Single substitutions in a nanobody against a bacterial thioredoxin family protein

The starting design is a 122-residue nanobody (VHH) set against a thioredoxin family protein from bacteria. All structures and binding outcomes here are computed predictions, and none comes from an assay.

Target sequence: MRLPFKVLAIIVMLTSTARAELPAATATAVNQALSSGKPTLIDFGLRTCPVCKKMAPYLESLSNEYQGRANILFIDVRADQTTAQKFRVQMLPTQIFINPQGKEIQRHTGFMDKENIVKGLKSAGLK

Starting design: QVQLQESGGGLVQAGGSLRLSCAVSGSGFIIFEMGWYRQAPGKQREFVASILDNGGISYRDSVKGRFTISRDNAKNTVYLQMNSLKPEDTAVYYCNAVVYSVNNWDFLPQYWGQGTQVTVSS

Predicted complex (target, then binder):
């Protein structure tokens, strides 16, 4: 007498906390952004900085939302002190908003939420 | 205000050793990260080593196993022990501090020392 048995396949879904963060921009990516005719945000920070970590998901989310309409870049100052010095960045994080003509229109030091980042981009020419 | 003073640079033969020190002075801050950068003539300033307030350490790949960063918490001093020095290690070495200001925790200022020359002769 043979009893049929069903193998229950337990699919173990491994959940991991995905880090929503932009890759660090290169000097080439910065130059392309500034000549693109689009408004640009450059965020200067460190991956280890707690305030910078708090902002990382906002920058990644907004970069996806405004793809093609604005440039949103992250500069890791440990990897690129030259660009940080060129922009005269002492404080981390620092956000620099640049208009489509490549001119800095404002900068902010410290934490920015999504609403204030969007306001900054609008002041730099985001429609 | 934060002030950084490097010492311990000099001229050394290839294969030799030097120990750099960076003393941090001033008030109104809490150190988040200390680090060493270097700059050779005509080159960009490059990361060498860092140590976080929690003890986390990072090295540039080309110095791993030869250089050791350490900290004396009581003296607010960071050290870079440089062993097996090569001519390509020749540079001005800069101390860097990233700190919390006690007045505003929303950002971390960076401070730099004046640099100390390290010259490795072949």
């Amino acid at each position: 007498m043979r009893l049929p048995f069903k193998v229950l396949a337990i699919i173990v879904m491994l959940t991991s906390t995905a880090r929503a963060e932009l890759p660090a921009a290169t000097a080439t990516a910065v130059n392309q952004a500034l000549s693109s005719g689009k408004p640009t945000l450059i965020d200067f920070g460190l991956r280890t900085c707690p305030v910078c970590k708090k902002m990382a998901p906002y920058l990644e989310s907004l970069s996806n939302e405004y793809q093609g309409r604005a440039n949103i870049l992250f500069i890791d100052v440990r990897a690129d002190q030259t660009t940080a010095q060129k922009f005269r960045v002492q404080m981390l994080p620092t956000q620099i908003f640049i208009n489509p003509q490549g001119k800095e229109i404002q900068r902010h030091t410290g934490f920015m939420d999504k609403e204030n980042i969007v306001k900054g981009l609008k002041s730099a020419g985001l429609k | 205000q934060v002030q950084l003073q490097e010492s311990g640079g000099g001229l050394v033969q290839a294969g030799g050793s030097l120990r750099l020190s960076c003393a941090v002075s001033g008030s109104g801050f809490i150190i988040f990260e200390m680090g060493w950068y270097r700059q050779a003539p005509g080159k960009q300033r490059e990361f060498v080593a860092s140590i976080l307030d929690n003890g986390g350490i990072s090295y540039r790949d080309s110095v791993k196993g030869r250089f050791t960063i350490s900290r004396d918490n009581a003296k607010n001093t960071v050290y870079l022990q440089m062993n097996s020095l090569k001519p390509e290690d020749t540079a001005v070495y800069y101390c860097n501090a990233v700190v919390y200001s006690v007045n505003n925790w929303d950002f971390l200022p960076q401070y730099w020392g004046q640099g100390t020359q390290v010259t490795v002769s072949s």

Numbering runs sequentially along each chain, not by an antibody scheme. The binder's CDR3 lies along a target loop, with Leu108 and Gln110 making backbone hydrogen bonds to target Leu92 and Gln90, respectively. Gln110 also hydrogen-bonds to target Gln81 and rests on Leu92. Binder Phe107 and Pro109 flank target Met91, and Phe107 reaches target Thr109.

Around the target's Leu46, Thr48, Cys49 and Pro50 sit the binder's Phe32 (CDR1), Leu52 (CDR2), Val98 and Tyr100 (both CDR3). Framework residues Tyr37, Gln44, Phe47 and Trp112 cover target Arg78, Gln81 and Thr82. Each change is made to the reference, meaning the best design so far, which is initially the starting design.

1. When F107P is introduced into the reference, predicted binding is greatly weakened. Proline keeps the CDR3 phenylalanine's contacts with target Met91 and Thr109 and adds Gly110, while binder Val98 loses target Leu46. Proline's short reach and constrained backbone may suit this stretch poorly, even though it still meets the target.

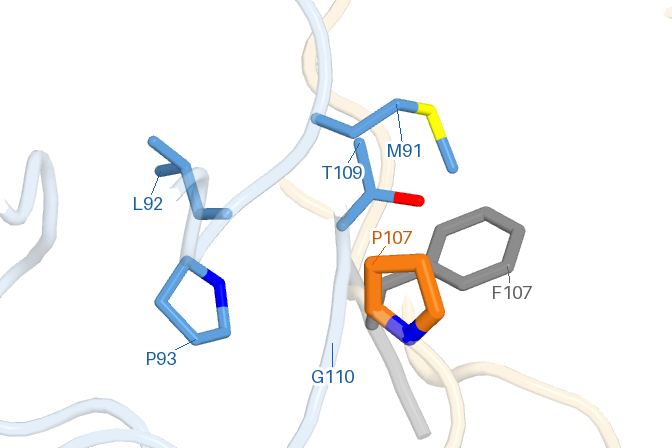
F107P beside target Met91, Leu92, Pro93, Thr109 and Gly110, with the old side chain gray, the new one orange and the target's residues blue. Dashes in these pictures mark polar contacts in a single prediction; the text counts only contacts that most of the models share.

2. After S101L, the binder is predicted to show a large loss in affinity relative to the reference. Neither serine nor leucine makes a lasting target contact from this CDR3 position, so the contacts do not explain the result. An effect on the loop's own shape is possible.

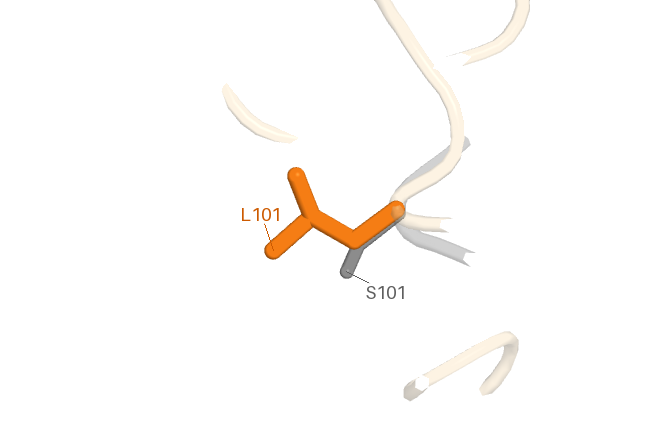
S101L, with no target residue near enough to be drawn.

3. Bearing F107A, the binder is modelled as binding much less strongly. Alanine still touches target Thr109 but gives up Met91. A methyl group probably covers too little of the surface that phenylalanine spans.

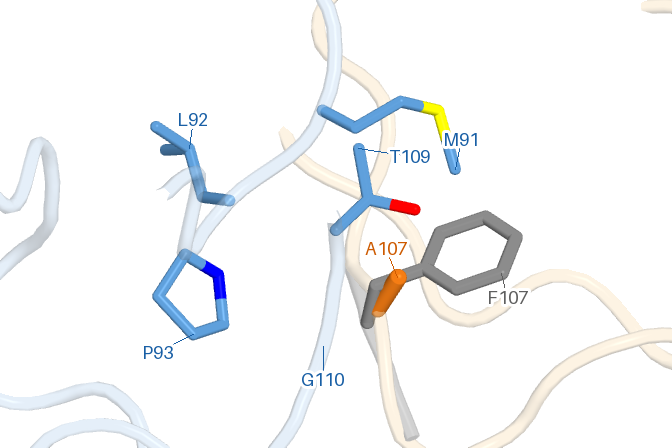
F107A with target Met91, Leu92, Pro93, Thr109 and Gly110.

4. One would expect the D106K variant to bind far more weakly than the reference. Asp106 in CDR3 only grazes target Val51, Pro93, Gly110 and Phe111, and with lysine the complex cannot be placed reliably. The change reverses a charge and lengthens the side chain, but there are no new contacts from which to judge either effect.

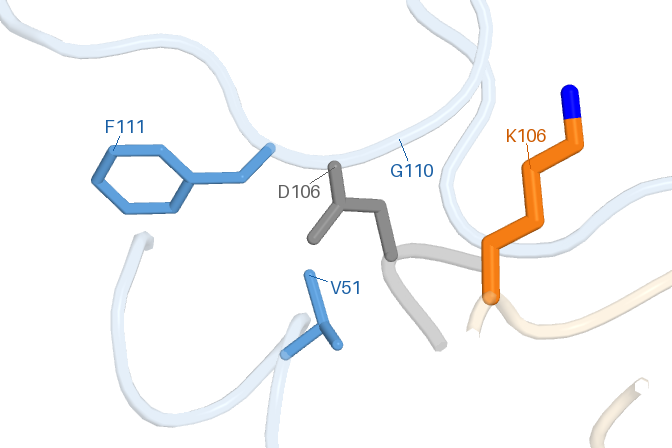
D106K laid onto the earlier design's pose, with target Val51, Gly110 and Phe111.

5. It seems from the prediction that the E33D variant binds much less strongly than the reference. Glu33 in CDR1 just brushes target Leu46 and Thr48, and aspartate leaves no dependable binding arrangement. Since the charge is preserved, glutamate's length may matter, although its faint contacts do not show why.

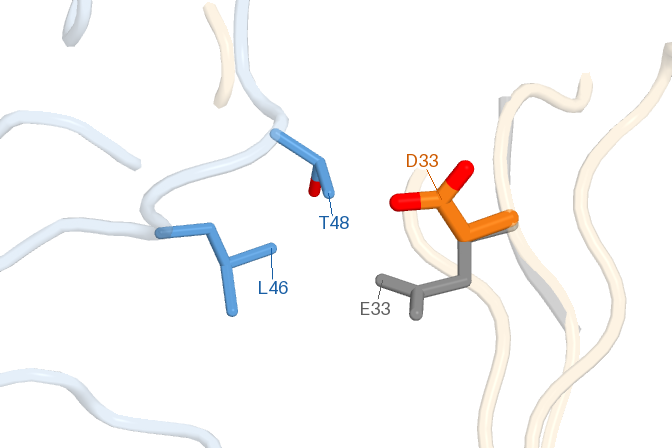
E33D laid onto the earlier design's pose, with target Leu46 and Thr48.

6. When Q110H enters the reference, computed binding is sharply weakened. Glutamine bonds to target Gln81, pairs its backbone with Gln90 and lies against Leu92, whereas the histidine design settles into no trustworthy pose. A flat, polar ring may fit badly in the space beside Leu92.

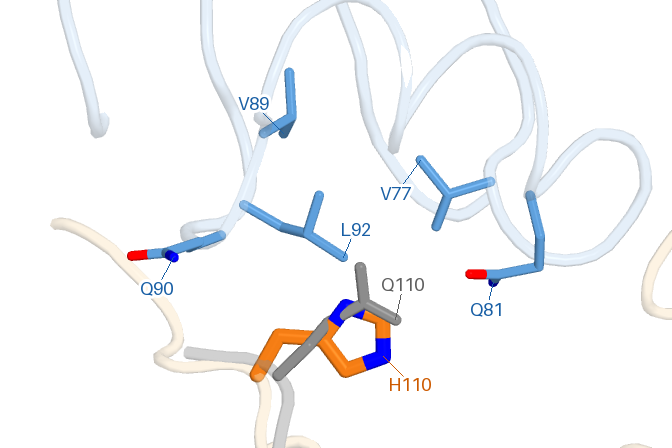
Q110H with target Val77, Gln81, Val89, Gln90 and Leu92.

7. After E33W, the binder is expected to show a steep loss in affinity relative to the reference. The glutamate's light touch on target Leu46 and Thr48 again gives way to an uncertain pose. With both a shorter acid and a bulky aromatic faring poorly, position 33 appears more selective than its contacts suggest.

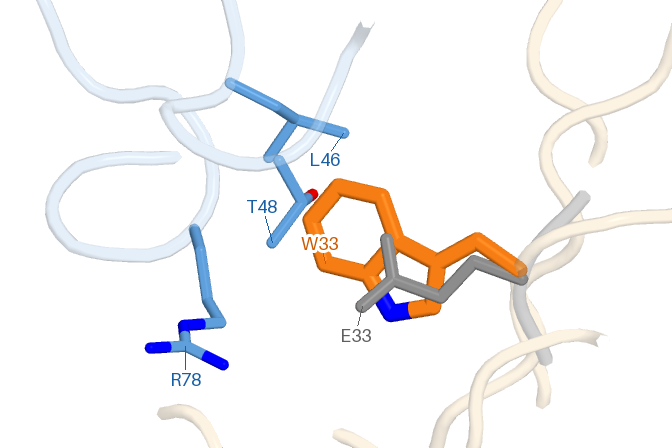
E33W laid onto the earlier design's pose, with target Leu46, Thr48 and Arg78.

8. With D106N, the binder is predicted to bind far less strongly. Where aspartate only skims the surface, asparagine packs against target Gly110 and Phe111 and hydrogen-bonds to the Phe111 backbone through both its main chain and its side chain. These added contacts do not account for a loss. Both replacements at 106 remove the negative charge, which may be the relevant property.

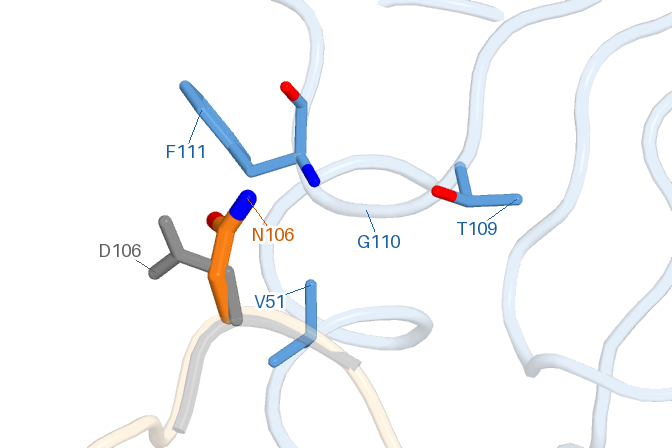
D106N with target Val51, Thr109, Gly110 and Phe111.

9. One would expect the Q110I variant to bind more tightly than the reference. Isoleucine gives up the hydrogen bond to target Gln81, keeps the backbone pairing with Gln90, and packs against Gln90 as well as Leu92. Elsewhere, binder Val98 loses target Leu46, and binder Pro109 loosens from Met91. A branched aliphatic side chain plausibly suits the nonpolar Leu92 better than an amide or a histidine ring does. Q110I is carried forward in the new reference.

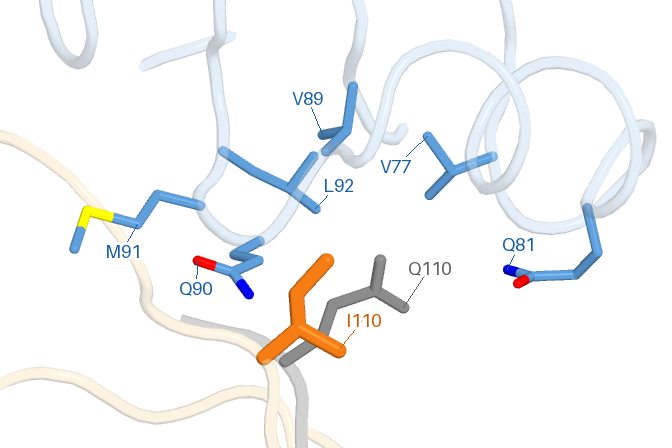
Q110I with target Val77, Gln81, Val89, Gln90, Met91 and Leu92.

10. The Y100P variant seems, by computation, to bind less strongly than the reference. Tyrosine in CDR3 rests on target Pro50, while proline finds no consistent partner. Binder Asp106 gains a backbone hydrogen bond with target Phe111, apparently without compensating. The cause could be the missing ring contact or an altered loop conformation.

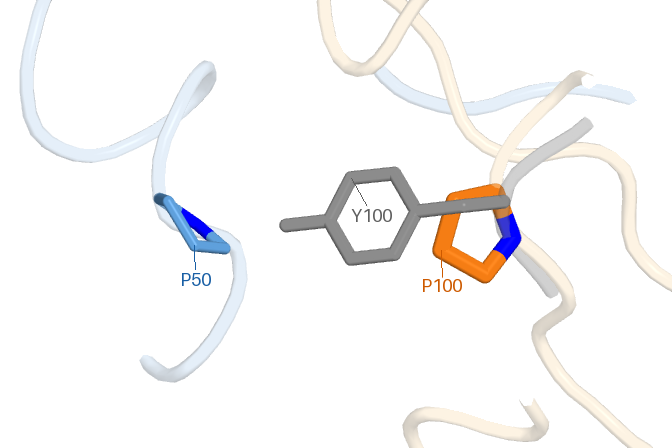
Y100P with target Pro50.

11. When F32Y is made in the reference, modelled binding is greatly weakened. Tyrosine retains phenylalanine's packing on target Thr48, Cys49 and Pro50 and adds a hydrogen bond to the Thr48 backbone. Nothing in these contacts explains the drop, though the hydroxyl may make the side chain too long for the site.

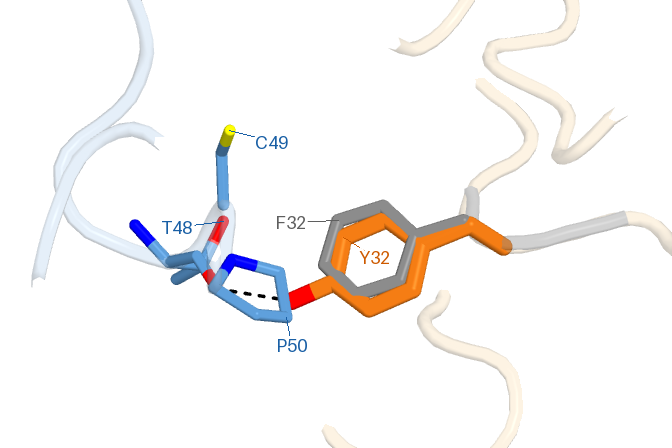
F32Y with target Thr48, Cys49 and Pro50.

12. After P109T, the binder is predicted to show a gain in affinity over the reference. Proline is only marginally in contact with target Gln90 and Met91, and threonine packs on both. Binder Phe107 now sits against the target's Thr109, and binder Leu108 reaches target Cys49. Binder Ile110 trades its packing on target Gln90 for a further hydrogen bond from its backbone to that residue. Threonine favors an extended backbone and may let this CDR3 segment lie more closely along the target loop. The reference now carries Q110I+P109T.

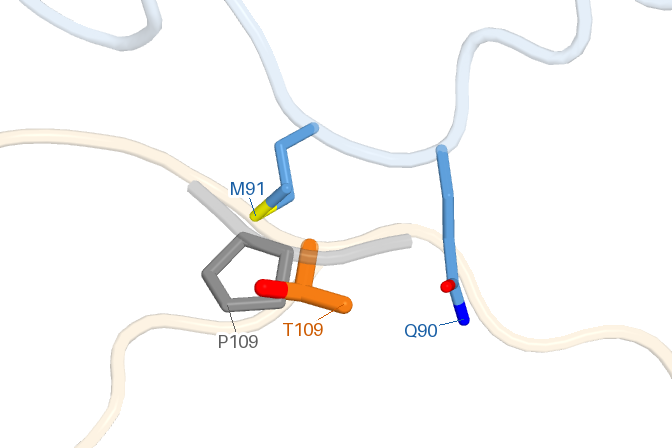
P109T with target Gln90 and Met91.

13. Bearing F32H, the binder is computed to bind with essentially unchanged strength. Histidine keeps target Pro50, loses the packing on Thr48 and Cys49, and hydrogen-bonds to the Thr48 backbone. Binder Glu33 gains its own hydrogen bond to Thr48, so polar contacts may offset the lost packing. Tyrosine bonds to the same backbone, which suggests that size separates the two outcomes, although they are tested on different references. Phe32 stays.

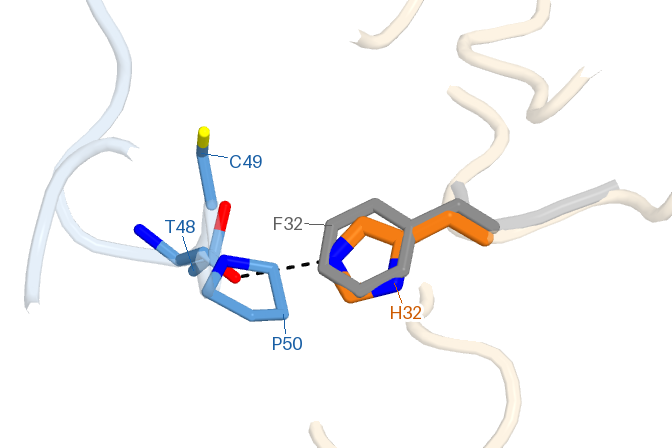
F32H with target Thr48, Cys49 and Pro50.

14. One would expect the Y100G variant to bind much more weakly than the reference. Tyr100 by now only brushes target Pro50, and glycine has no persistent contact. Farther along, binder Thr109 loses its packing on target Gln90, and Ile110 loses its additional hydrogen bond there. Taken with the proline result, this suggests that Tyr100 helps hold CDR3 in shape.

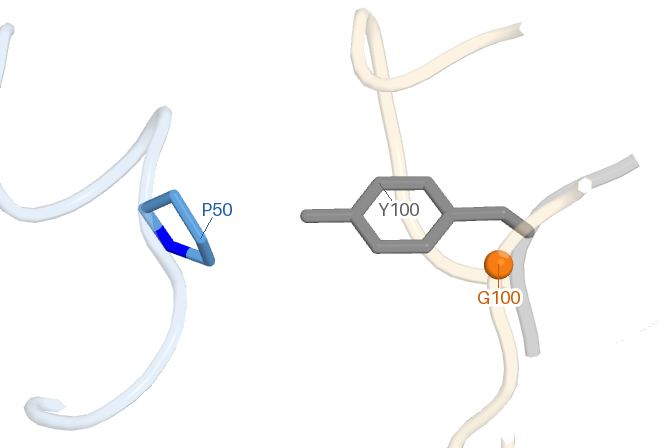
Y100G with target Pro50.

15. In the prediction, the V98L variant seems to bind about as strongly as the reference. Valine, again packed on target Leu46, gives way to a leucine that only grazes Leu46 and Leu92. Binder Tyr37 loses target Arg78, and binder Thr109 loses Gln90, while Ile110 swaps its additional hydrogen bond to Gln90 for packing. Binder Gln44 gains a hydrogen bond to target Thr82. The interface appears to absorb the larger side chain through offsetting shifts, and Val98 is retained.

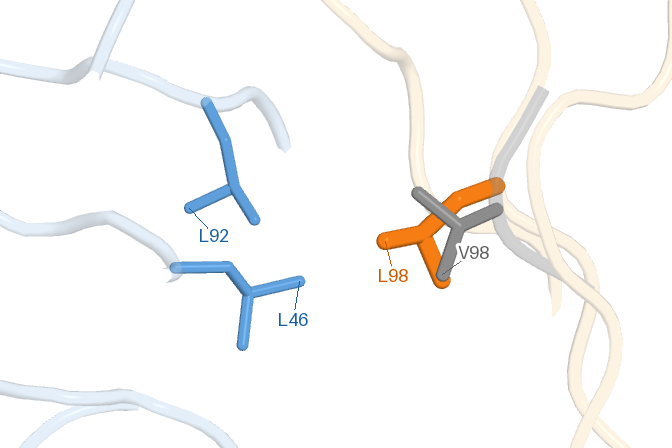
V98L with target Leu46 and Leu92.

16. When F107K is introduced into the reference, predicted binding is left essentially unchanged. Lysine drops target Met91 but hydrogen-bonds to target Thr109 and packs on both it and Gly110. Binder Asp106 gains a backbone bond with target Phe111, binder Thr109 loses Gln90 and Met91, and Ile110 again exchanges its additional Gln90 bond for packing. Set against proline and alanine, tested on the starting design, lysine suggests that reach matters more here than aromaticity. Phe107 remains.

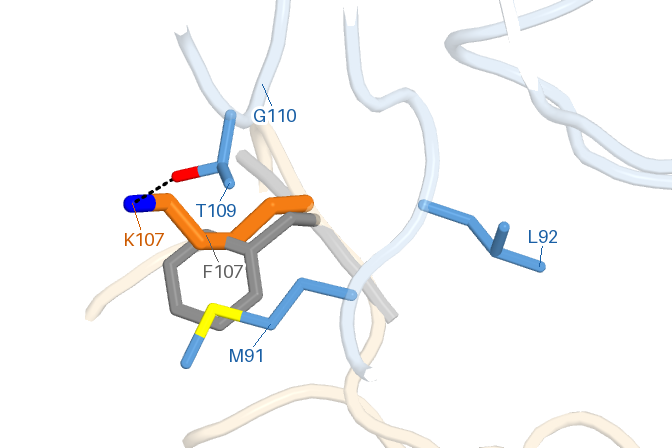
F107K with target Met91, Leu92, Thr109 and Gly110.

The best design overall is Q110I+P109T. It is predicted to bind far better than the starting design, and its interface is modelled with confidence.

Final design: QVQLQESGGGLVQAGGSLRLSCAVSGSGFIIFEMGWYRQAPGKQREFVASILDNGGISYRDSVKGRFTISRDNAKNTVYLQMNSLKPEDTAVYYCNAVVYSVNNWDFLTIYWGQGTQVTVSS

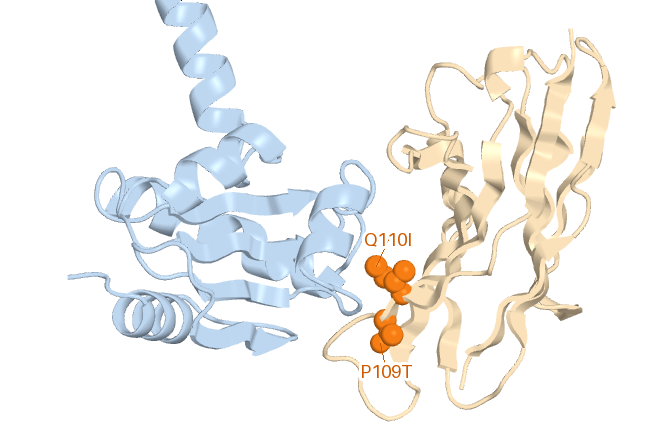
The final complex, with the target pale blue, the binder pale orange and the side chains changed from the start shown as orange spheres.

The predictions favor a binder whose CDR3 pairs its backbone with target Gln90 and Leu92 through positions 110 and 108. They prefer branched, nonpolar isoleucine at binder position 110 to glutamine or histidine, and threonine to proline at 109, beside target Gln90 and Met91. Position 107 appears to need a long side chain toward target Thr109, either phenylalanine or lysine, and proline and alanine are best avoided.

Over target Thr48, Cys49 and Pro50, the predictions favor phenylalanine or histidine at binder position 32, but not tyrosine. Near target Leu46, valine and leucine serve about equally at binder position 98. The binder's Leu52 and framework Tyr37, Gln44, Phe47 and Trp112 complete the interface, though no change tests them.

Finally, the predictions favor keeping binder Glu33, Tyr100, Ser101 and Asp106, since every replacement tried lowers computed binding despite their light or absent contacts. An extra hydrogen bond is not enough to justify a change against this target, as the designs with Asn106 and Tyr32 show.